Scientist: How does a helical binder grip a row of beta strands whose side chains are largely greasy, with only scattered partners for hydrogen bonds? That is the problem at this site on a DUF3575 domain-containing protein from Campylobacterales.

The target sequence is: MPYRSLLLRSLLLCLSFLPLQADVFSQGQKHVAISISSGSSYNTTYTIVGVKANYFIVDNLSMGLAYRGWFGGDPGKHELSIPLTYHAPLHPVYRPYAGAFYRHSFMTSPYQDYDVYGFRVGISLQLSPNSYSTFGWVQEYYPQAGGDGSARGYPEISVGLSF

The starting minibinder, 84 residues long, is: QLFLVFKAAFELIAADNLDERREAAERYNQVVKSTFQSMFDKQIKDAKNEESKKQLEAMSKAFDKFFPIPFKQQDEYYDQQEQQ

Backbone model:
Amino acid sequence: MPYRSLLLRSLLLCLSFLPLQADVFSQGQKHVAISISSGSSYNTTYTIVGVKANYFIVDNLSMGLAYRGWFGGDPGKHELSIPLTYHAPLHPVYRPYAGAFYRHSFMTSPYQDYDVYGFRVGISLQLSPNSYSTFGWVQEYYPQAGGDGSARGYPEISVGLSF
Amino acid sequence: QLFLVFKAAFELIAADNLDERREAAERYNQVVKSTFQSMFDKQIKDAKNEESKKQLEAMSKAFDKFFPIPFKQQDEYYDQQEQQ
């Protein structure tokens, strides 16, 4: 392999690490985001509002903590969750994501608290070196099936910052 | 409402050059902001008690403070790209 060809390939690799081109989904990156969704529960359509903080434990894979509130129905719901999300590195602007989560729902009296398991799938859009948005589908399951059903799915949108 | 966000997202993904990408990104941000605002406004309008309404209004105001940050960073990013 000629020296000039190897040097050119090495230079191109070095340019890919420039700070203006930093990957939002690299190990050590932190995301803070707000989210909104609409879902049915207890025969009522709620607006679901959330705040998330995620840390990339390895490239493309994050773990975090999220709060969500369900507003517009009775009962009210407040939820804490632990998401684990993978963002496939398929394109510089957009990445498919898939994730799983555990969630605990804190209910207003007289409704009983319950656990939720589920997954998310969708698309992450890199808006700038330090900002992103997501849109996709949330699918959740209730191991303590009750009067509100055993499974639920709905769309979700988020906007966030990376640092 | 949510289908408008998906449409704007696909226009951003499909953009072929810097000018189109910047225009699509501005539309996407505006549609997302509008979607958040309209979903808050609906629930504030339909709120059944004063405490729930106050909580929703407080969250809406906090989110309105957050939204300018990604928009400013995105504008700065495209300004840099156009200078290069």

Colleague: Every structure and binding outcome here is computed, not measured. Each variant is made from the best design so far, the baseline, and compared with it. Swaps always name binder residues.

Scientist: In helix 2, the binder's F36 rests on target I34, S35 and I36, while its terminal Q84 has no lasting contact. Is F36L+Q84N predicted to be better, worse or a tie?

Colleague: Far worse. Leucine keeps only target I36, and the binder's Q43, F63 and F66 also lose contacts. Removing the broad ring is the likely cause, though the swaps come together.

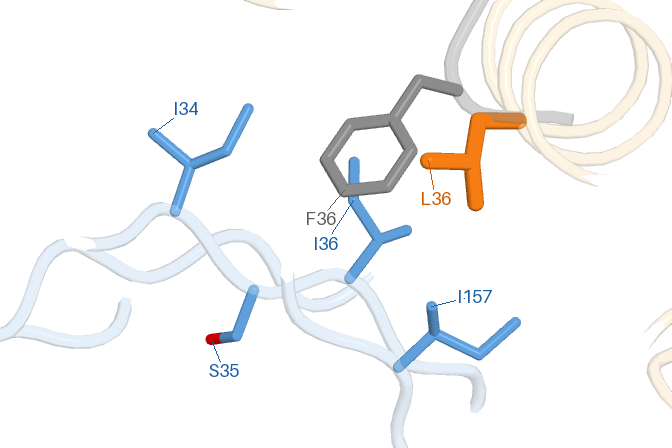
F36L beside target I34, S35, I36 and I157, with the old side chain gray, the new one orange and target residues blue. In every panel, a dashed line is a polar contact in that particular model; the text counts only contacts that most of the models share.

Scientist: The binder's A9, in helix 1, touches target F135, and its Q43, in helix 2, lies against and hydrogen-bonds to target T47. Does A9W+Q43S weaken the modelled interaction?

Colleague: Yes, it weakens in the prediction. Tryptophan reaches target Y94, I123, L125 and F135, but binder I13 loses target L125. Serine keeps the hydrogen bond without the packing. The large ring may crowd its neighbor, but neither swap can be blamed alone.

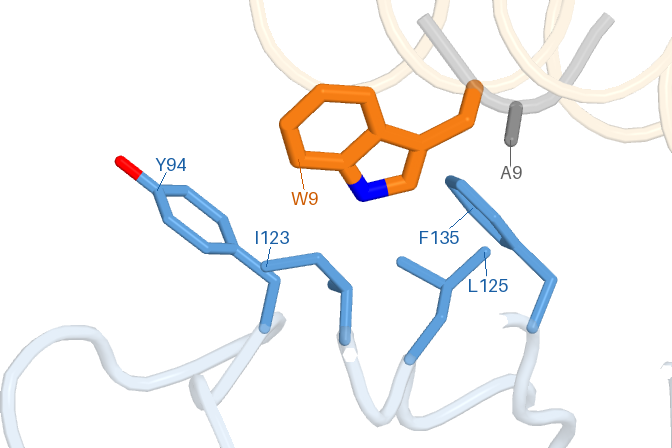
A9W among target Y94, I123, L125 and F135.

Scientist: F36M puts a flexible chain in place of the ring lying across target I34, S35 and I36. Where does its predicted binding stand relative to the baseline?

Colleague: Behind it. Methionine touches only target I36. Binder S52 gains a hydrogen bond to the target's G72 backbone, while Q43 loses its bond to target T47 and F63 leaves target V51. Being hydrophobic apparently cannot substitute for a flat ring.

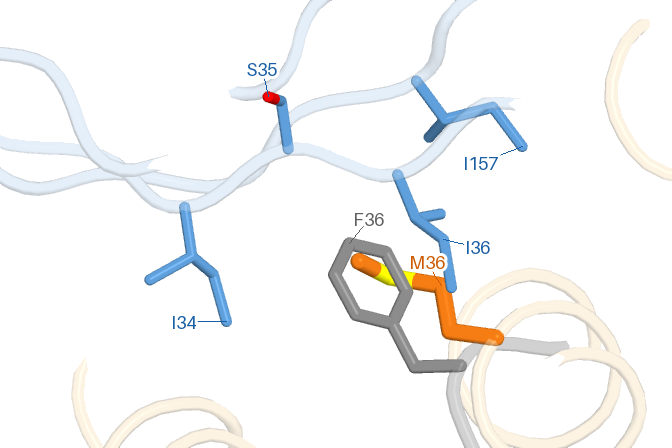
F36M with target I34, S35, I36 and I157.

Scientist: Binder P70, in helix 3, sits against target V159 and L161. Would F36I+P70L, replacing it along with the ring over target I34 to I36, be a predicted step backward?

Colleague: Yes, a large one. Isoleucine holds just target I36, and leucine just V159. New hydrogen bonds to target Q126, L127 and S131 do not compensate, which suggests that the lost nonpolar coverage matters more.

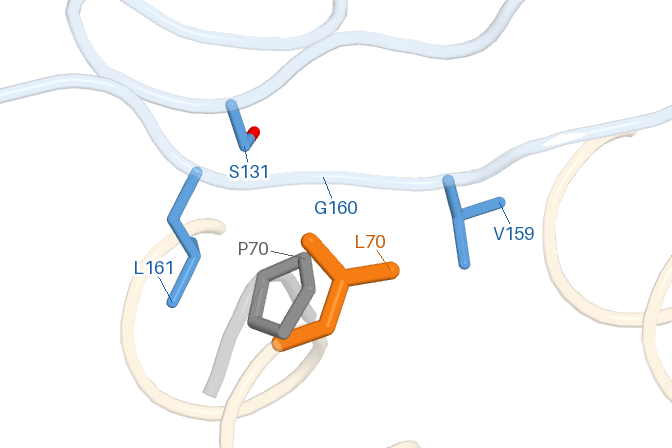
P70L near target S131, V159, G160 and L161.

Scientist: With F36V, which shrinks that same side chain on target I34, S35 and I36, is the binder expected to become less sticky?

Colleague: Yes, less sticky by prediction. Valine retains only target I36, and again the hydrogen bond to target T47 and the contact with V51 disappear. Leucine, methionine, isoleucine and valine all miss target I34 and S35, so the ring's breadth seems to be what fits.

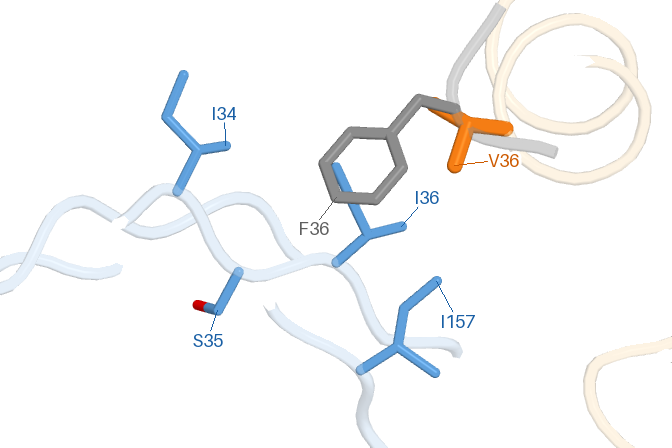
F36V facing target I34, S35, I36 and I157.

Scientist: Binder Y28, in helix 2, lies on target L125, L127 and S133 and hydrogen-bonds to that serine. Is Y28I neutral for predicted binding?

Colleague: No, it is strongly detrimental, and the binder cannot be placed reliably on the target. Tyrosine offers a ring to the leucines and a hydroxyl to the serine. Isoleucine has neither, which plausibly explains the drop.

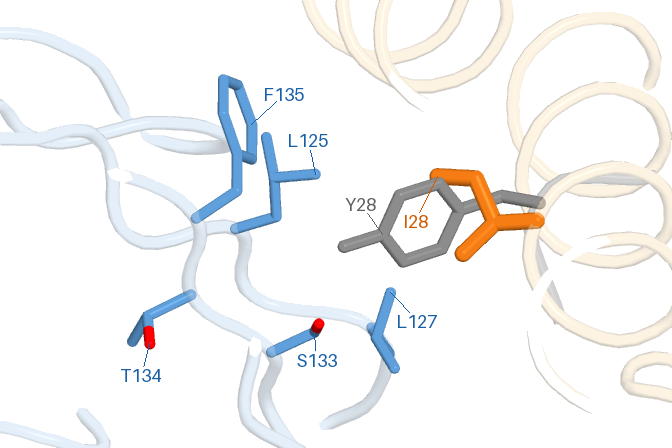
Y28I laid onto the earlier design's pose, with target L125, L127, S133, T134 and F135.

Scientist: The binder's F6, in helix 1, meets target F135, while its N29, in helix 2, has no regular partner. How would you tag the prediction for F6I+N29Y: better, worse or tie?

Colleague: Much worse, with no trustworthy bound arrangement from which to read contacts. Losing an aromatic pairing could hurt, as could adding a bulky tyrosine, and the two cannot be separated.

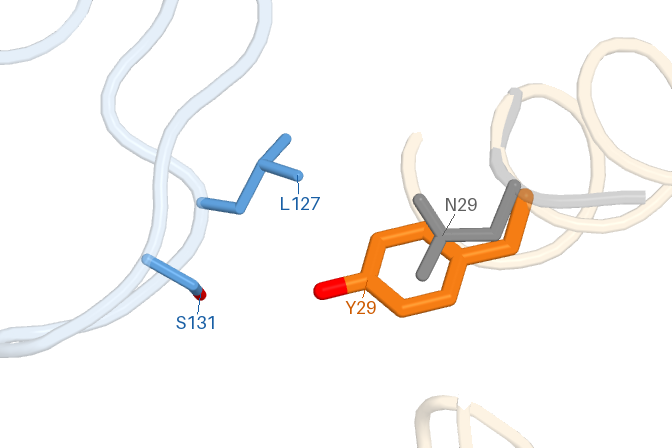
N29Y superimposed on the earlier design's pose, near target L127 and S131.

Scientist: Binder T35, in helix 2, only grazes target I157. Does T35P weaken the computed interaction?

Colleague: Yes, greatly. Proline makes no stable contact, binder V5 leaves target I157, and binder Q43 leaves target T47, although Q73 gains a hydrogen bond to target N130. Proline lacks the backbone hydrogen that a helix uses, so it probably distorts helix 2 and shifts other residues.

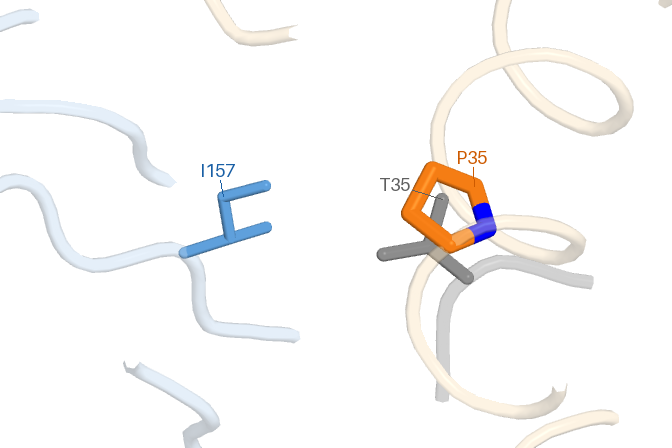
T35P next to target I157.

Scientist: Binder I13, in helix 1, nestles against target Y94 and L125. Where does I13W stand in predicted binding?

Colleague: Behind the baseline. Tryptophan keeps target Y94 and adds packing and a hydrogen bond with H91, but cedes target L125 to binder A9. Binder V5 also loses target I157. The extra bulk may nudge helix 1 out of place.

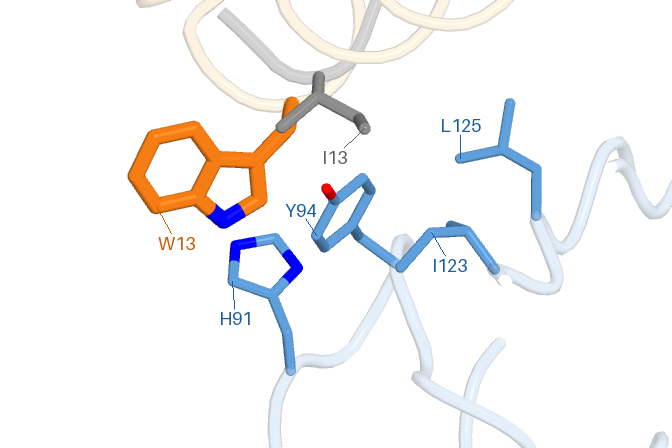
I13W amid target H91, Y94, I123 and L125.

Scientist: Binder M39, in helix 2, stretches along target I36, S37 and S38. Would M39L be a step backward?

Colleague: Yes, predicted binding worsens. Leucine reaches only target I36, and the binder's F36 and F63 lose target I34 and V51 respectively. A long, unbranched chain seems to follow this strand better than a branched one.

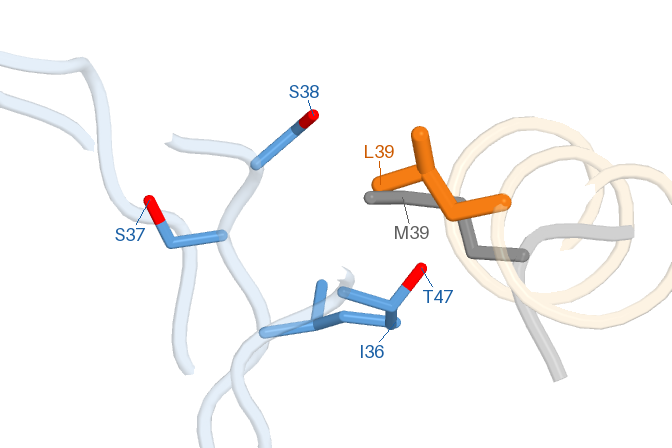
M39L alongside target I36, S37, S38 and T47.

Scientist: F36M+P70R replaces the ring on target I34 to I36 and the proline on target V159 and L161. Does the modelled binder become less sticky?

Colleague: Yes, far less, and its position on the target becomes uncertain. F36M alone costs less, so arginine probably adds harm by bringing a charge to a nonpolar patch.

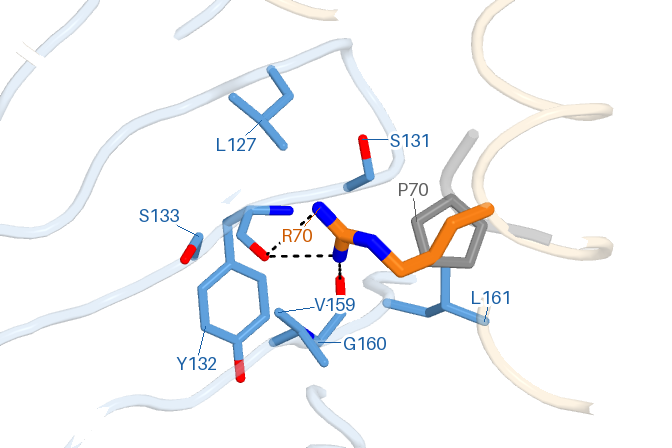
P70R with target residues including L127, S131, V159 and L161.

Scientist: Binder L2, at the start of helix 1, touches target P155 and I157. Is L2F neutral as far as binding goes?

Colleague: No, it is predicted to be beneficial, and it becomes the baseline. Phenylalanine keeps those partners and extends to target S37 and S38, while binder Q43 gains a hydrogen bond to the target's G72 backbone. The ring likely helps by bridging strands without surrendering existing packing.

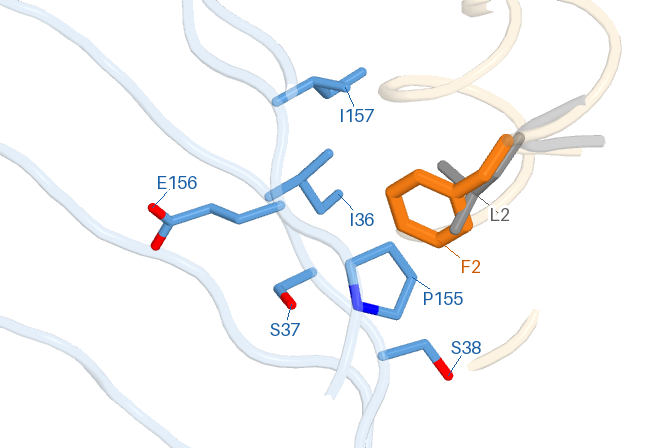
L2F with target I36, S37, S38, P155, E156 and I157.

Scientist: The binder's F40, in helix 2, covers target I36 and V49, and its F66, in helix 3, covers target I34, V159, G160 and L161. Is the prediction for F40R+F66M better, worse or a tie?

Colleague: Far worse. Arginine merely brushes target T47, and methionine keeps only target I34. The binder's Y28 and F36 also lose packing, despite new hydrogen bonds elsewhere. Stripping rings from this greasy surface is the probable cause, though each swap's share is unknown.

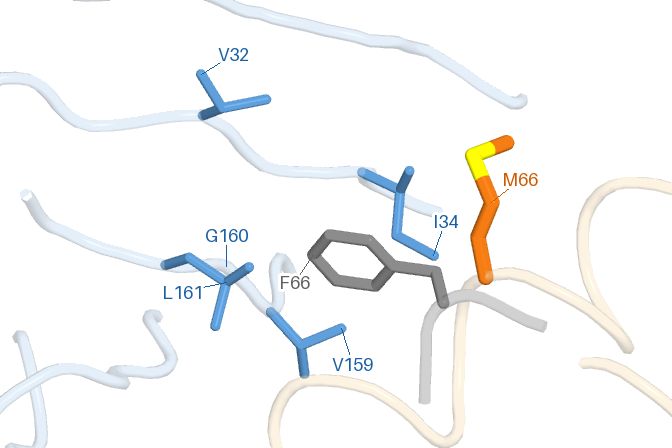
F66M beside target V32, I34, V159, G160 and L161.

Scientist: In helix 3, the baseline's M59 touches target F71, and its P68 has no persistent contact. Does M59F+P68E weaken the interaction?

Colleague: No, it is predicted to tighten, and both swaps join L2F in the baseline. Phenylalanine spans target V49 and F71, while glutamate finds no steady partner. Binder V32 gains target I157, and binder M39 gains target S37 and a backbone hydrogen bond to T47, though the bond to target G72 goes. The ring may fill the space better, but removing a helical proline could also contribute.

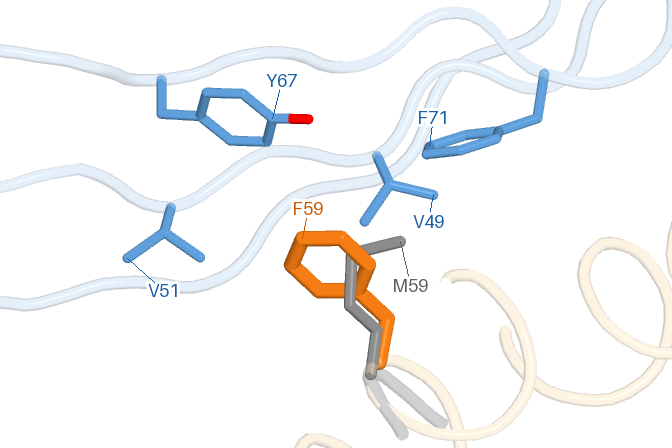
M59F among target V49, V51, Y67 and F71.

Scientist: Neither the binder's D46, in helix 2, nor its Q83, in helix 3, stays in touch with the target. Where does D46N+Q83A stand in computed binding?

Colleague: About level with the baseline, so it is not kept. Both new residues remain off the interface, which probably explains the tolerance. The binder's F2 and Q74 lose target S37 and L127 respectively, at no clear cost.

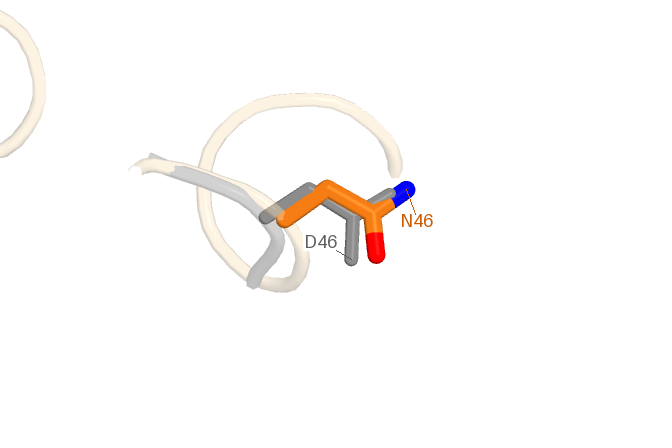
D46N, with no target residue close enough to be drawn.

Scientist: Binder F59 now lies on target V49 and F71, and binder P70 on target V159 and L161. Would F59M+P70Q be a step backward?

Colleague: Yes, binding is expected to worsen. Both replacements keep the same partners, so the local contacts do not explain it. Elsewhere, the binder's F2 and Q74 lose packing, and its M39 loses the backbone bond to target T47. Either swap might loosen the fit.

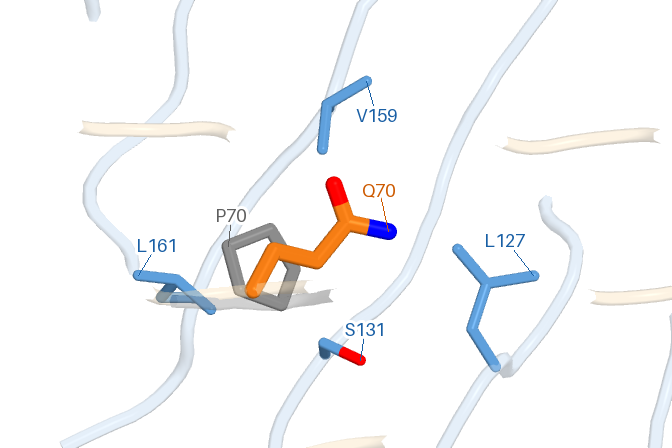
P70Q near target L127, S131, V159 and L161.

Scientist: Binder Q55, in helix 3, leans on target F71. With Q55E, does the binder become less sticky?

Colleague: No, it is predicted to be about equally sticky, and the baseline stays. Glutamate still meets target F71, though binder F36 loses target I157. The similar shape apparently matters more here than the added charge.

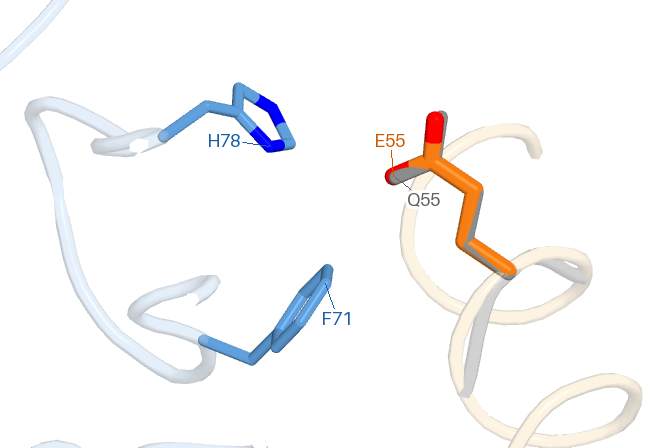
Q55E by target F71 and H78.

Scientist: Binder Q43 both touches target T47 and hydrogen-bonds to it. Is Q43A a neutral change?

Colleague: Yes, essentially neutral in the prediction, so it is not carried forward. Alanine still touches target T47 without the hydrogen bond, and binder F66 picks up target V32. That bond seems dispensable, perhaps because water satisfies those groups equally well, so its loss is unlikely to explain the earlier setbacks.

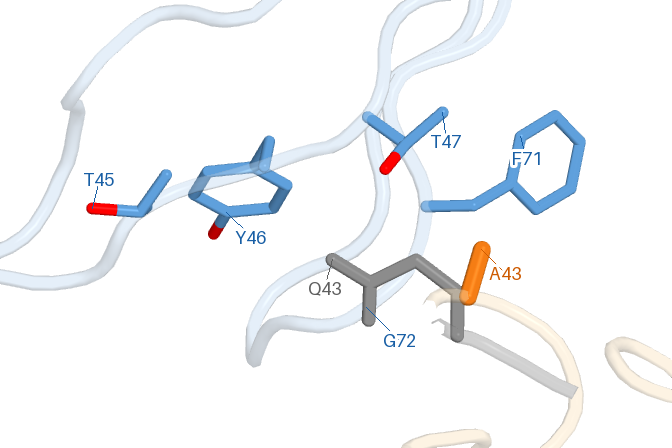
Q43A with target T45, Y46, T47, F71 and G72.

Scientist: Which design comes out best overall?

Colleague: The one carrying L2F+M59F+P68E. It is predicted to bind far better than the start, and its interface is modelled with confidence.

Its sequence is: QFFLVFKAAFELIAADNLDERREAAERYNQVVKSTFQSMFDKQIKDAKNEESKKQLEAFSKAFDKFFEIPFKQQDEYYDQQEQQ

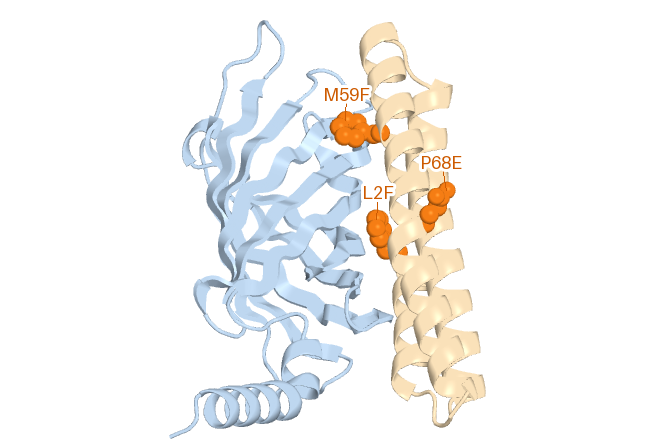
The whole final complex, with the target pale blue, the binder pale orange and side chains that differ from the start as orange spheres.

Scientist: So what does this target want from a binder?

Colleague: The predictions favor broad nonpolar coverage of its strands, especially by well-placed rings. On binder helix 2, that means F36 across target I34 to I36, Y28 pairing a ring on target L125 and L127 with a hydrogen bond to S133, and unbranched M39 along target I36 to S38. On helix 1, they favor F2 linking target S37 with P155 and I157. The binder's F6, F40, F59, F66 and compact P70 also look worth keeping, though their evidence comes from combined swaps. Binder positions 43, 46, 55 and 83 tolerate the neutral swaps described.

They disfavor aliphatic replacements for the binder's Y28 or F36, proline at 35, tryptophan at 13 and possibly 9, and probably arginine against the greasy patches. Extra hydrogen bonds do not rescue variants that give up central packing, so the predictions favor extending hydrophobic contact while preserving what already fits.